The target is a bacterial HipA N-terminal subdomain 1 domain-containing protein.

Target sequence: MLKHFKKLFSKSNDDSEIEIHLPADAKATFELKIDKVVIGKLVCEEGEWKFMYTDEFKELRNQYNHIAGFSNLDKVYSNDTLWPFFQTRIPGLKQPAVKEILKKEKINETNELELLKRFGKKTISNPYELDLV

Starting binder sequence: MSEEARYYLKQIKRTYLSIVRHYSNLYDHAKKYIERGDVEKLYKTAKMWGEEIEELFEQMIKYMKELKKVLESQ

Structure prediction before any mutation:
């Protein structure tokens, strides 16, 4: 029992090494698109992600459901990690084929921005494409 | 079958695949934080992933209702 909480107050280098996080100095802008229309912007800066819909999507809301997790079309969402909608675009990093890509391309497997840049563009789970600007 | 019916059937499949992937991630994260005793991260994980899963189910049901309407109009 005490040993489980001890990880919170002592070095757990192995646990922190396998966690994906957004570096404080990471900066990037992505555009989220459907049918060539930019419907949202995803930005990271100063250790946090921000997401917002474009005005174009707000005009299309009767044609498309809002994205799960982002039901308020007028809100600027903020979080210190990627929301599940974006995070699920990153494949399981334990897979041999994925490990080979990370090694070959020298991608830091703990760097959330680098992982999203490499793997985040498309998914079979929804029609939205995420493009780095 | 109409293109509209095919569209809704495709959206149901996509939404289902999204739910499966969300659950797998929720399970993996939650298991990790339970083992570490990290109550704050466990709560944040369950809330964030759970809320999206709930909305995905609602959207899937909505697509199912739309498919039914299209098929009934044929």
């Amino acid at each position: 029992m005490l040993k489980h909480f001890k990880k919170l107050f002592s070095k757990s280098n192995d646990d922190s090494e396998i966690e994906i996080h957004l570096p404080a100095d990471a900066k990037a802008t992505f555009e989220l698109k459907i049918d060539k229309v930019v419907i949202g912007k995803l930005v990271c800066e100063e250790g946090e992600w921000k997401f917002m819909y474009t005005d174009e999507f707000k005009e299309l809301r009767n044609q498309y459901n809002h994205i799960a997790g982002f039901s308020n079309l007028d809100k600027v969402y903020s979080n210190d990690t990627l929301w599940p909608f974006f995070q699920t675009r990153i494949p399981g990093l334990k897979q041999p084929a994925v490990k080979e890509i990370l090694k070959k391309e020298k991608i830091n497997e703990t760097n959330e921005l680098e992982l999203l840049k490499r793997f985040g563009k498309k998914t079979i789970s929804n029609p939205y494409e995420l493009d780095l600007v | 079958m109409s293109e509209e019916a095919r569209y809704y059937l495709k959206q149901i499949k996509r939404t289902y695949l999204s739910i499966v992937r969300h659950y797998s991630n929720l399970y993996d994260h939650a298991k990790k934080y339970i083992e570490r005793g990290d109550v704050e991260k466990l709560y944040k994980t369950a809330k964030m992933w759970g809320e999206e899963i709930e909305e995905l189910f609602e959207q899937m049901i909505k697509y199912m209702k739309e498919l039914k309407k299209v098929l009934e109009s044929q």

All structures and binding outcomes here are computed predictions, with no measured affinities behind them.

## Round 1: Glu52Tyr

Glu52Tyr, in the binder's second helix, greatly reduced predicted binding. The glutamate had rested against target Ala68, Gly69 and Pro84 and hydrogen-bonded to the backbone of target Phe85. With tyrosine there, the binder could not be placed reliably, so there were no new contacts to inspect. A carboxylate is well suited to accepting a backbone hydrogen bond, and a bulky ring probably could not reproduce that fit. The starting design remained the parent sequence.

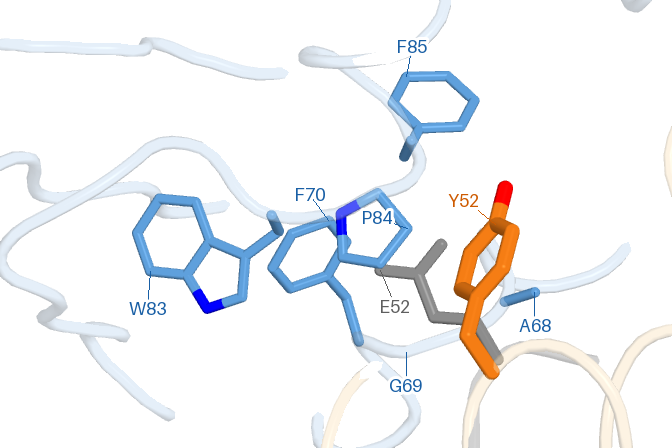
Glu52Tyr beside target Ala68, Gly69, Pro84 and Phe85, with the old side chain in gray, the new one in orange and target residues in blue. Here and below, any dashes link polar atoms that lie close in one sampled model; the text goes by what most predictions agree on, which may be fewer bonds.

## Round 2: Trp49Tyr

With Trp49Tyr, also in the second helix, the modelled interaction got stronger. Tryptophan had lain against target Pro84, Gln87 and Thr88, whereas tyrosine kept the Pro84 contact and formed a hydrogen bond to Gln87. Elsewhere, binder Asn25 met target Thr88 and binder Glu52 settled against target Phe85, while binder Arg14 lost touch with target Asn126.

Tyrosine likely suited this spot because it offered an aromatic face to the proline and a hydroxyl to the glutamine. Its smaller ring may also have let its neighbours sit closer. The edit was carried into the parent sequence.

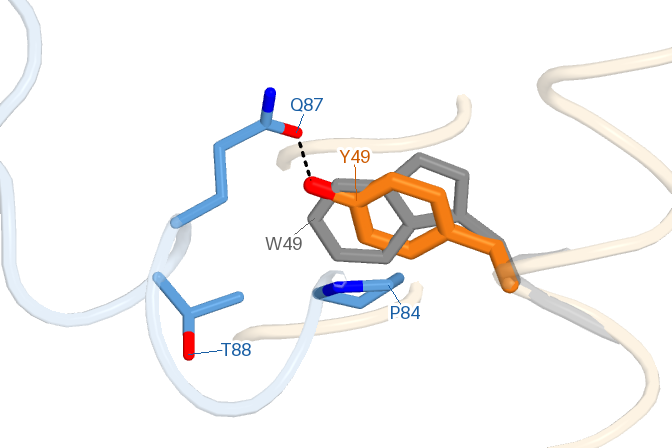
Trp49Tyr with target Pro84, Gln87 and Thr88.

## Round 3: Gln74Glu

Gln74Glu, at the binder's C-terminus, left predicted binding essentially unchanged. Neither residue made lasting contact with the target, so the added charge had no obvious partner. Hydrogen bonds appeared far from the edit, from binder Arg21 to the target Thr88 backbone and from binder Tyr33 to target Glu19, but brought no net benefit. The edit was not kept.

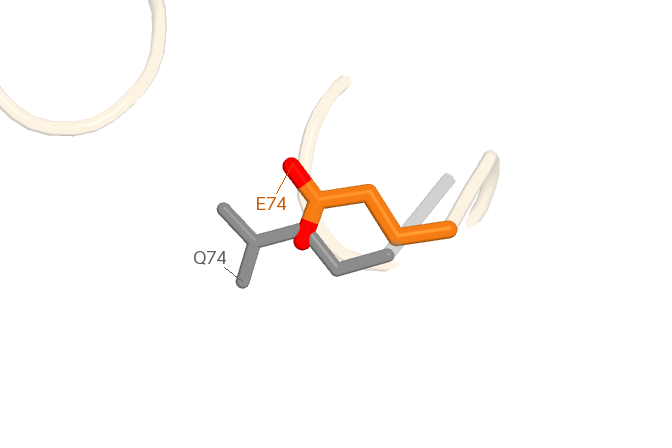
Gln74Glu, with no target residue near enough to be drawn.

## Round 4: Glu52Tyr

Glu52Tyr was tried on the parent sequence containing Tyr49, and the modelled interaction became much weaker. Here the glutamate had been nestled among target Ala68, Gly69, Pro84 and Phe85, still bonded to the Phe85 backbone. Once more the variant gave no dependable bound arrangement. Having a smaller aromatic residue one helical turn away evidently did not make tyrosine acceptable, and Glu52 stayed.

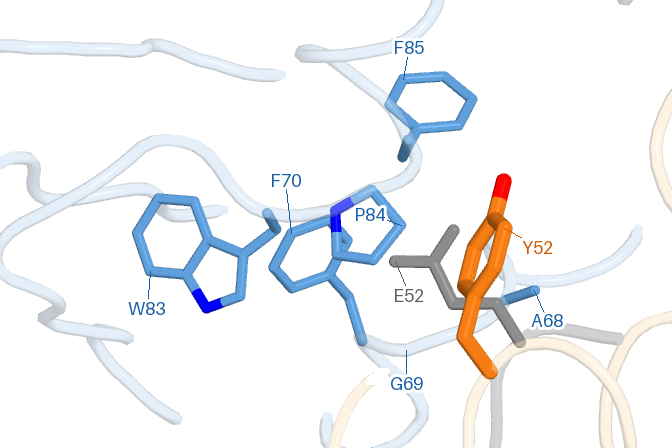
Glu52Tyr in the Tyr49 binder, near target Ala68, Gly69, Pro84 and Phe85.

## Round 5: Glu35Asp

Predicted binding held steady after Glu35Asp, near the end of the binder's first helix. The glutamate had only grazed target Phe9 and Ser12, and the shorter aspartate had no persistent partner. Next door, binder Arg36 gained a hydrogen bond to the backbone of target Glu17. The charge was preserved and the lost contacts were marginal, which probably explains the indifference. The parent sequence was retained.

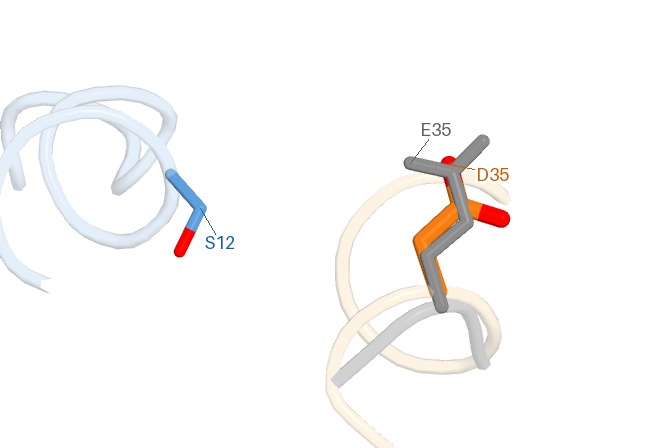
Glu35Asp with target Ser12.

## Round 6: Arg21Thr

Arg21Thr, midway along the first helix, made no appreciable difference to the modelled interaction. Arginine had hydrogen-bonded to target Thr123, while threonine sat against target Thr88 instead. Exchanging a long, charged donor for a short, branched side chain seems to have been an even trade, suggesting that the Thr123 bond was dispensable. The parent sequence kept Arg21.

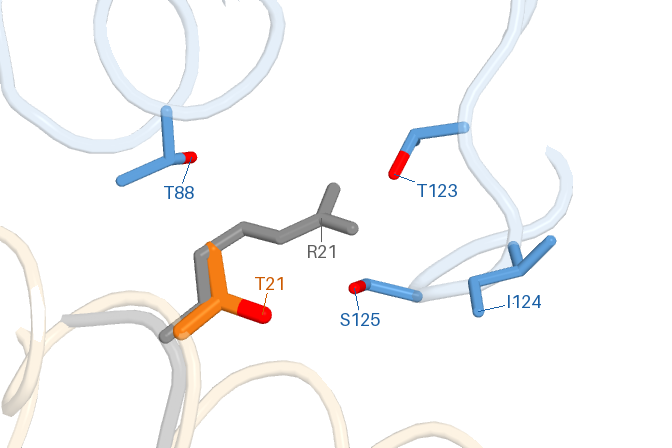
Arg21Thr with target Thr88, Thr123, Ile124 and Ser125.

## Round 7: Ser18Gln

The first-helix edit Ser18Gln reduced predicted binding. Serine had made only glancing contact with target Ser125, and glutamine pressed against both Ser125 and Asn126. However, binder Arg14 lost its contact with target Ser125, binder His22 with target Thr88, and binder Glu52 its packing against target Phe85.

The longer side chain may have acted as a wedge, gaining local contact while disturbing the fit of both helices. The edit was discarded.

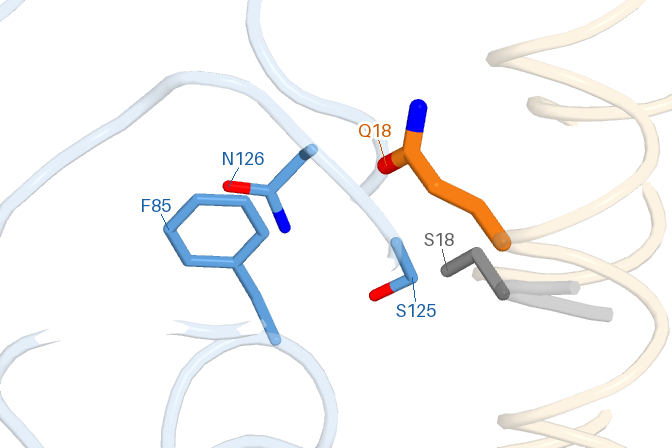
Ser18Gln with target Phe85, Ser125 and Asn126.

## Round 8: Arg21His

After Arg21His in the first helix, the modelled interaction was about as strong as before. In place of arginine's bond to target Thr123, histidine leaned on target Thr88 and hydrogen-bonded to its backbone. Binder Tyr49 added packing against target Gln87, while binder Arg14 came away from target Ser125. Together with the threonine result, this suggested that position 21 could accommodate quite different polar side chains. The parent sequence did not change.

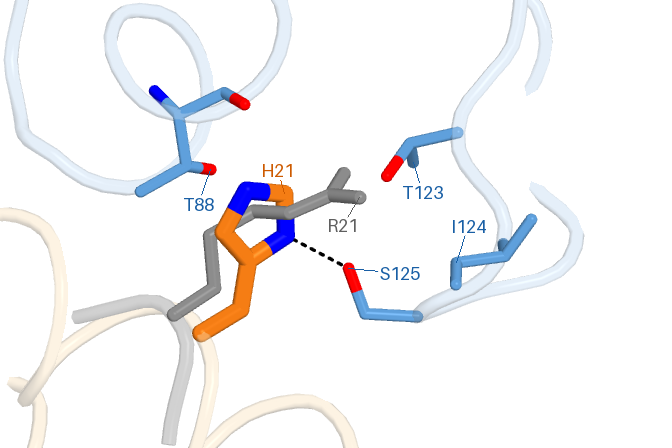
Arg21His with target Thr88, Thr123, Ile124 and Ser125.

## Round 9: Leu17Ala

Leu17Ala, in the first helix, neither improved nor reduced predicted binding noticeably. Leucine had made a hydrophobic contact with target Ile124, whereas alanine merely brushed target Ser125. Binder Arg21 picked up a hydrogen bond to the target Thr88 backbone. Either the leucine contributed little or the new bond offset its loss, and the contacts could not distinguish the two. Leu17 was retained.

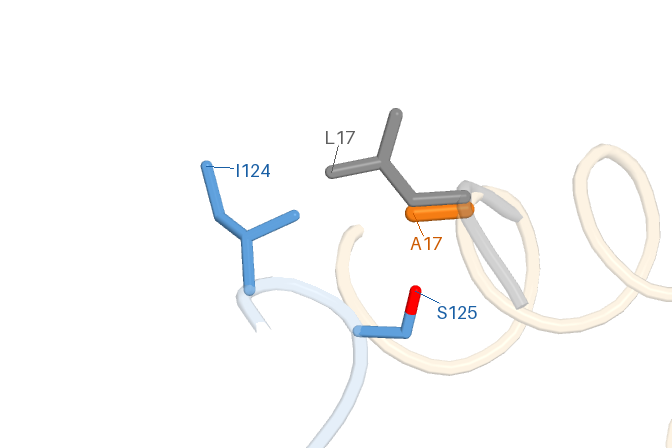
Leu17Ala with target Ile124 and Ser125.

## Round 10: Arg14Tyr

Arg14Tyr, earlier in the first helix, improved predicted binding. Arginine had touched target Ser125 and Pro127, and tyrosine covered both along with the intervening Asn126. Further along the helix, binder Ser18 gained a hydrogen bond to the target Ser125 backbone, and binder Arg21 bonded to the backbones of target Thr88 and Ile90.

A flat, rigid ring plausibly gave this proline-containing loop a better surface than a flexible arginine did, and may have seated the helix so that its polar residues could reach the target's main chain. Tyr14 joined Tyr49 in the parent sequence.

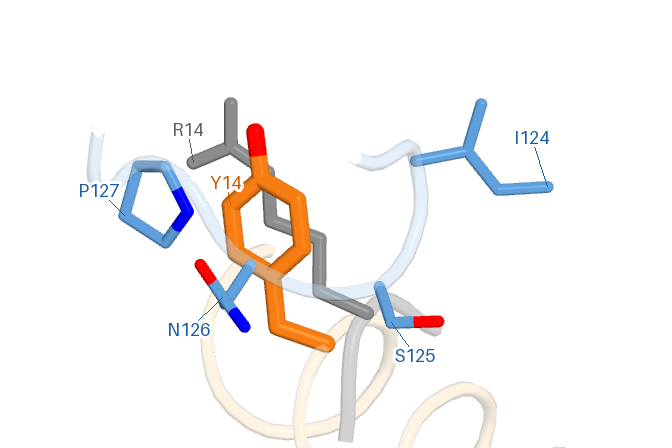
Arg14Tyr with target Ile124, Ser125, Asn126 and Pro127.

## Round 11: Glu35Arg

The charge reversal Glu35Arg left the modelled interaction much as it was. In this parent sequence the glutamate had no stable contact, and arginine only skimmed target Phe9 and Glu17, without forming a salt bridge. With aspartate and arginine both tolerated, this first-helix position appeared to lie outside the working interface. The edit was not adopted.

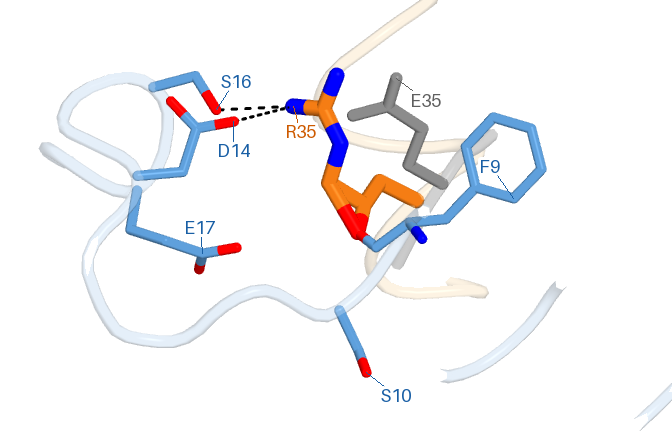
Glu35Arg with target Phe9, Ser10, Asp14, Ser16 and Glu17.

## Round 12: Glu52Tyr

When Glu52Tyr was made alongside Tyr14 and Tyr49, predicted binding fell sharply. This time the tyrosine could be placed: it retained contact with target Ala68, Gly69 and Pro84, but lost both the packing and the backbone hydrogen bond at target Phe85.

Other contacts shifted too. Binder Tyr7 met target Tyr64, binder Tyr14 reached target Ile124, and binder Lys62 bonded to target Asn65. Meanwhile binder Ser18 and Tyr33 lost their hydrogen bonds to target Ser125 and Glu19, respectively, and binder Asn25 left target Thr88. Across three backgrounds, the simplest inference was that tyrosine could not replace glutamate's fit at target Phe85. The parent sequence kept Glu52.

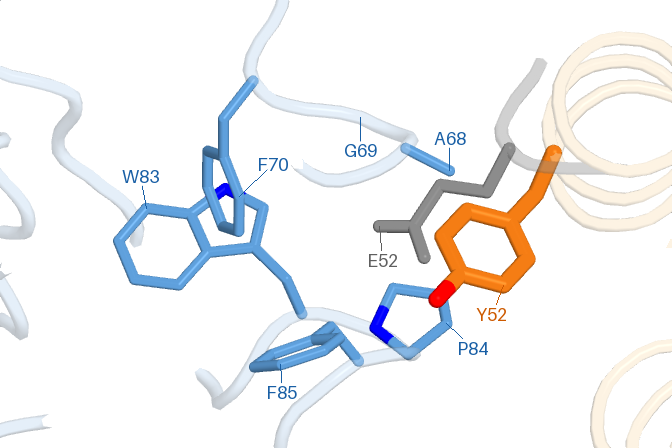
Glu52Tyr in the binder carrying Tyr14 and Tyr49, near target Ala68, Gly69, Pro84 and Phe85.

## Round 13: Lys32Leu

Lys32Leu, late in the first helix, had no clear effect on predicted binding. Lysine's salt bridge to target Glu19 gave way to simple packing by leucine, and binder Tyr33 lost its hydrogen bond to the same glutamate. Binder Arg36 and Lys41 also paired with target Glu19, so that redundancy may have cushioned the loss. Lys32 stayed in the parent sequence.

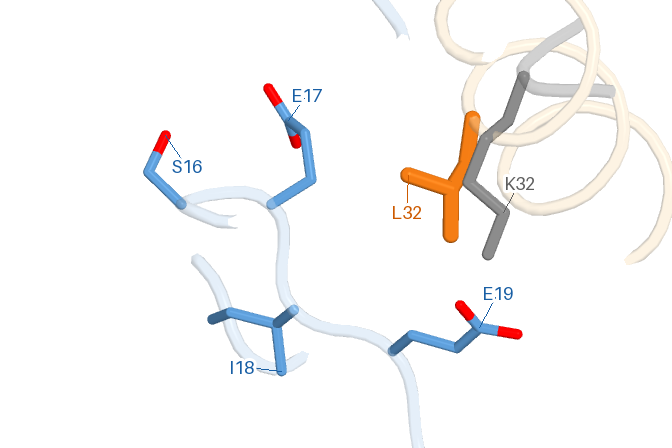
Lys32Leu with target Ser16, Glu17, Ile18 and Glu19.

## Round 14: Gln59Asn

The modelled interaction stayed level with Gln59Asn in the second helix. Glutamine had hydrogen-bonded to the backbone of target His66, but asparagine, a methylene shorter, made only faint contact with target Ala68. Binder Glu52 also lost its contact with target Gly69. Neither interaction seemed essential here, though the edit offered no gain and was dropped.

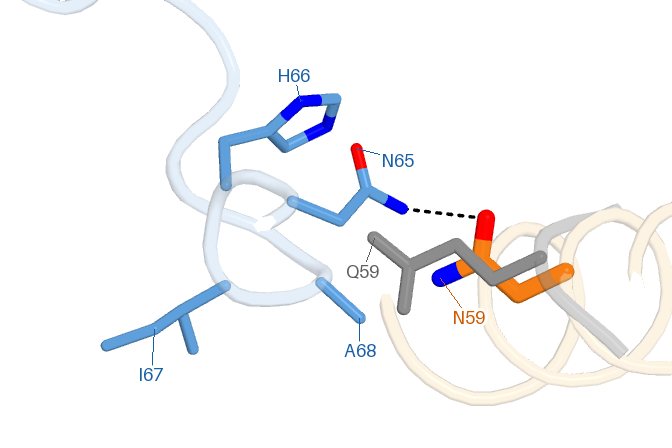
Gln59Asn with target Asn65, His66, Ile67 and Ala68.

## Round 15: His22Arg

His22Arg, in the middle of the first helix, made the modelled interaction far weaker. Histidine had fitted against target Pro84 and Thr88, and arginine kept only Pro84. Binder Arg21 lost its bond to the target Ile90 backbone, and binder Lys32 its salt bridge to target Glu19. A new salt bridge between binder Arg36 and target Glu17 did not compensate.

A compact ring probably suited this central patch better than a long, charged chain, which needs more room and is costly to shield from water. His22 was kept.

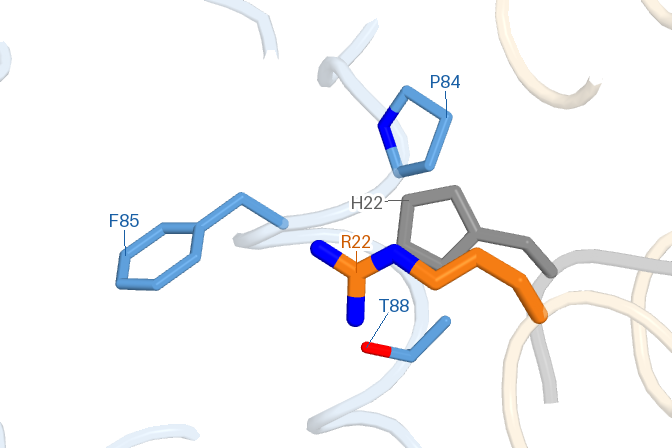
His22Arg with target Pro84, Phe85 and Thr88.

## Round 16: Ser18Arg

With Ser18Arg in the first helix, predicted binding was greatly reduced. Serine had hydrogen-bonded to the target Ser125 backbone. Arginine instead lay against target Phe85 and Ser125 and bonded to the backbone of target Ala68. Binder Arg21 lost its bond to target Ile90, and binder Lys32 and Tyr33 lost their polar links to target Glu19.

As with glutamine, a larger residue made contacts of its own while others disappeared, which pointed to limited space at position 18. The edit was not carried forward.

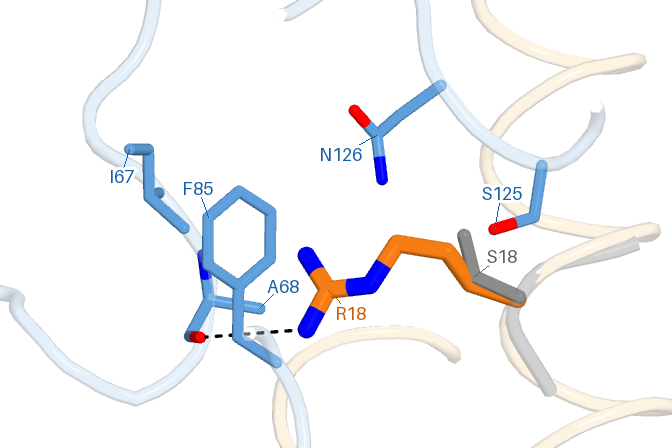
Ser18Arg with target Ala68, Phe85, Ser125 and Asn126.

## The resulting design

The best design came from round 10 and combined Trp49Tyr with Arg14Tyr. Its predicted binding was greatly improved over the start.

Final binder sequence: MSEEARYYLKQIKYTYLSIVRHYSNLYDHAKKYIERGDVEKLYKTAKMYGEEIEELFEQMIKYMKELKKVLESQ

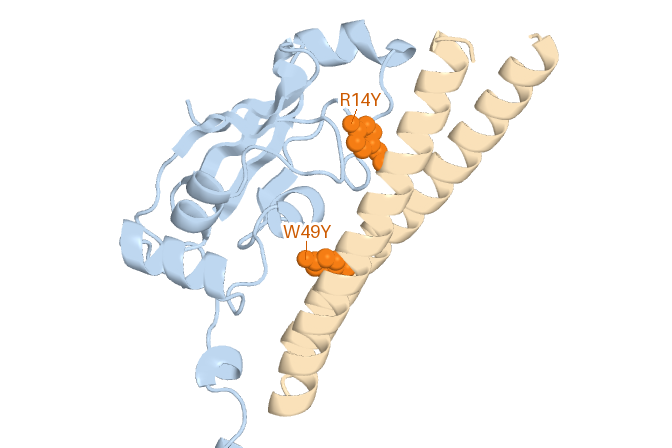
The whole final complex, with the target in pale blue, the binder in pale orange and binder Tyr14 and Tyr49 as orange spheres.

## What the predictions favored

The predictions favored a close fit around target Pro84, Phe85, Gln87 and Thr88. On the binder, that meant glutamate at 52 to engage the backbone, compact histidine at 22, and tyrosine at 49 to combine ring packing with a hydrogen bond. Against the target's Ser125 to Pro127 loop, they favored tyrosine at binder position 14 and a small serine at 18. Binder Met48, Glu55 and Leu56 also lined the interface, and binder Lys44 paired with target Asp80, but their importance went untested.

Binder positions 17, 21, 32, 35, 59 and 74 tolerated the individual edits tried, without predicted benefit. The things to avoid were tyrosine at 52, arginine at 22, and long side chains such as glutamine or arginine at 18, all of which weakened the modelled interaction even when they brought new contacts.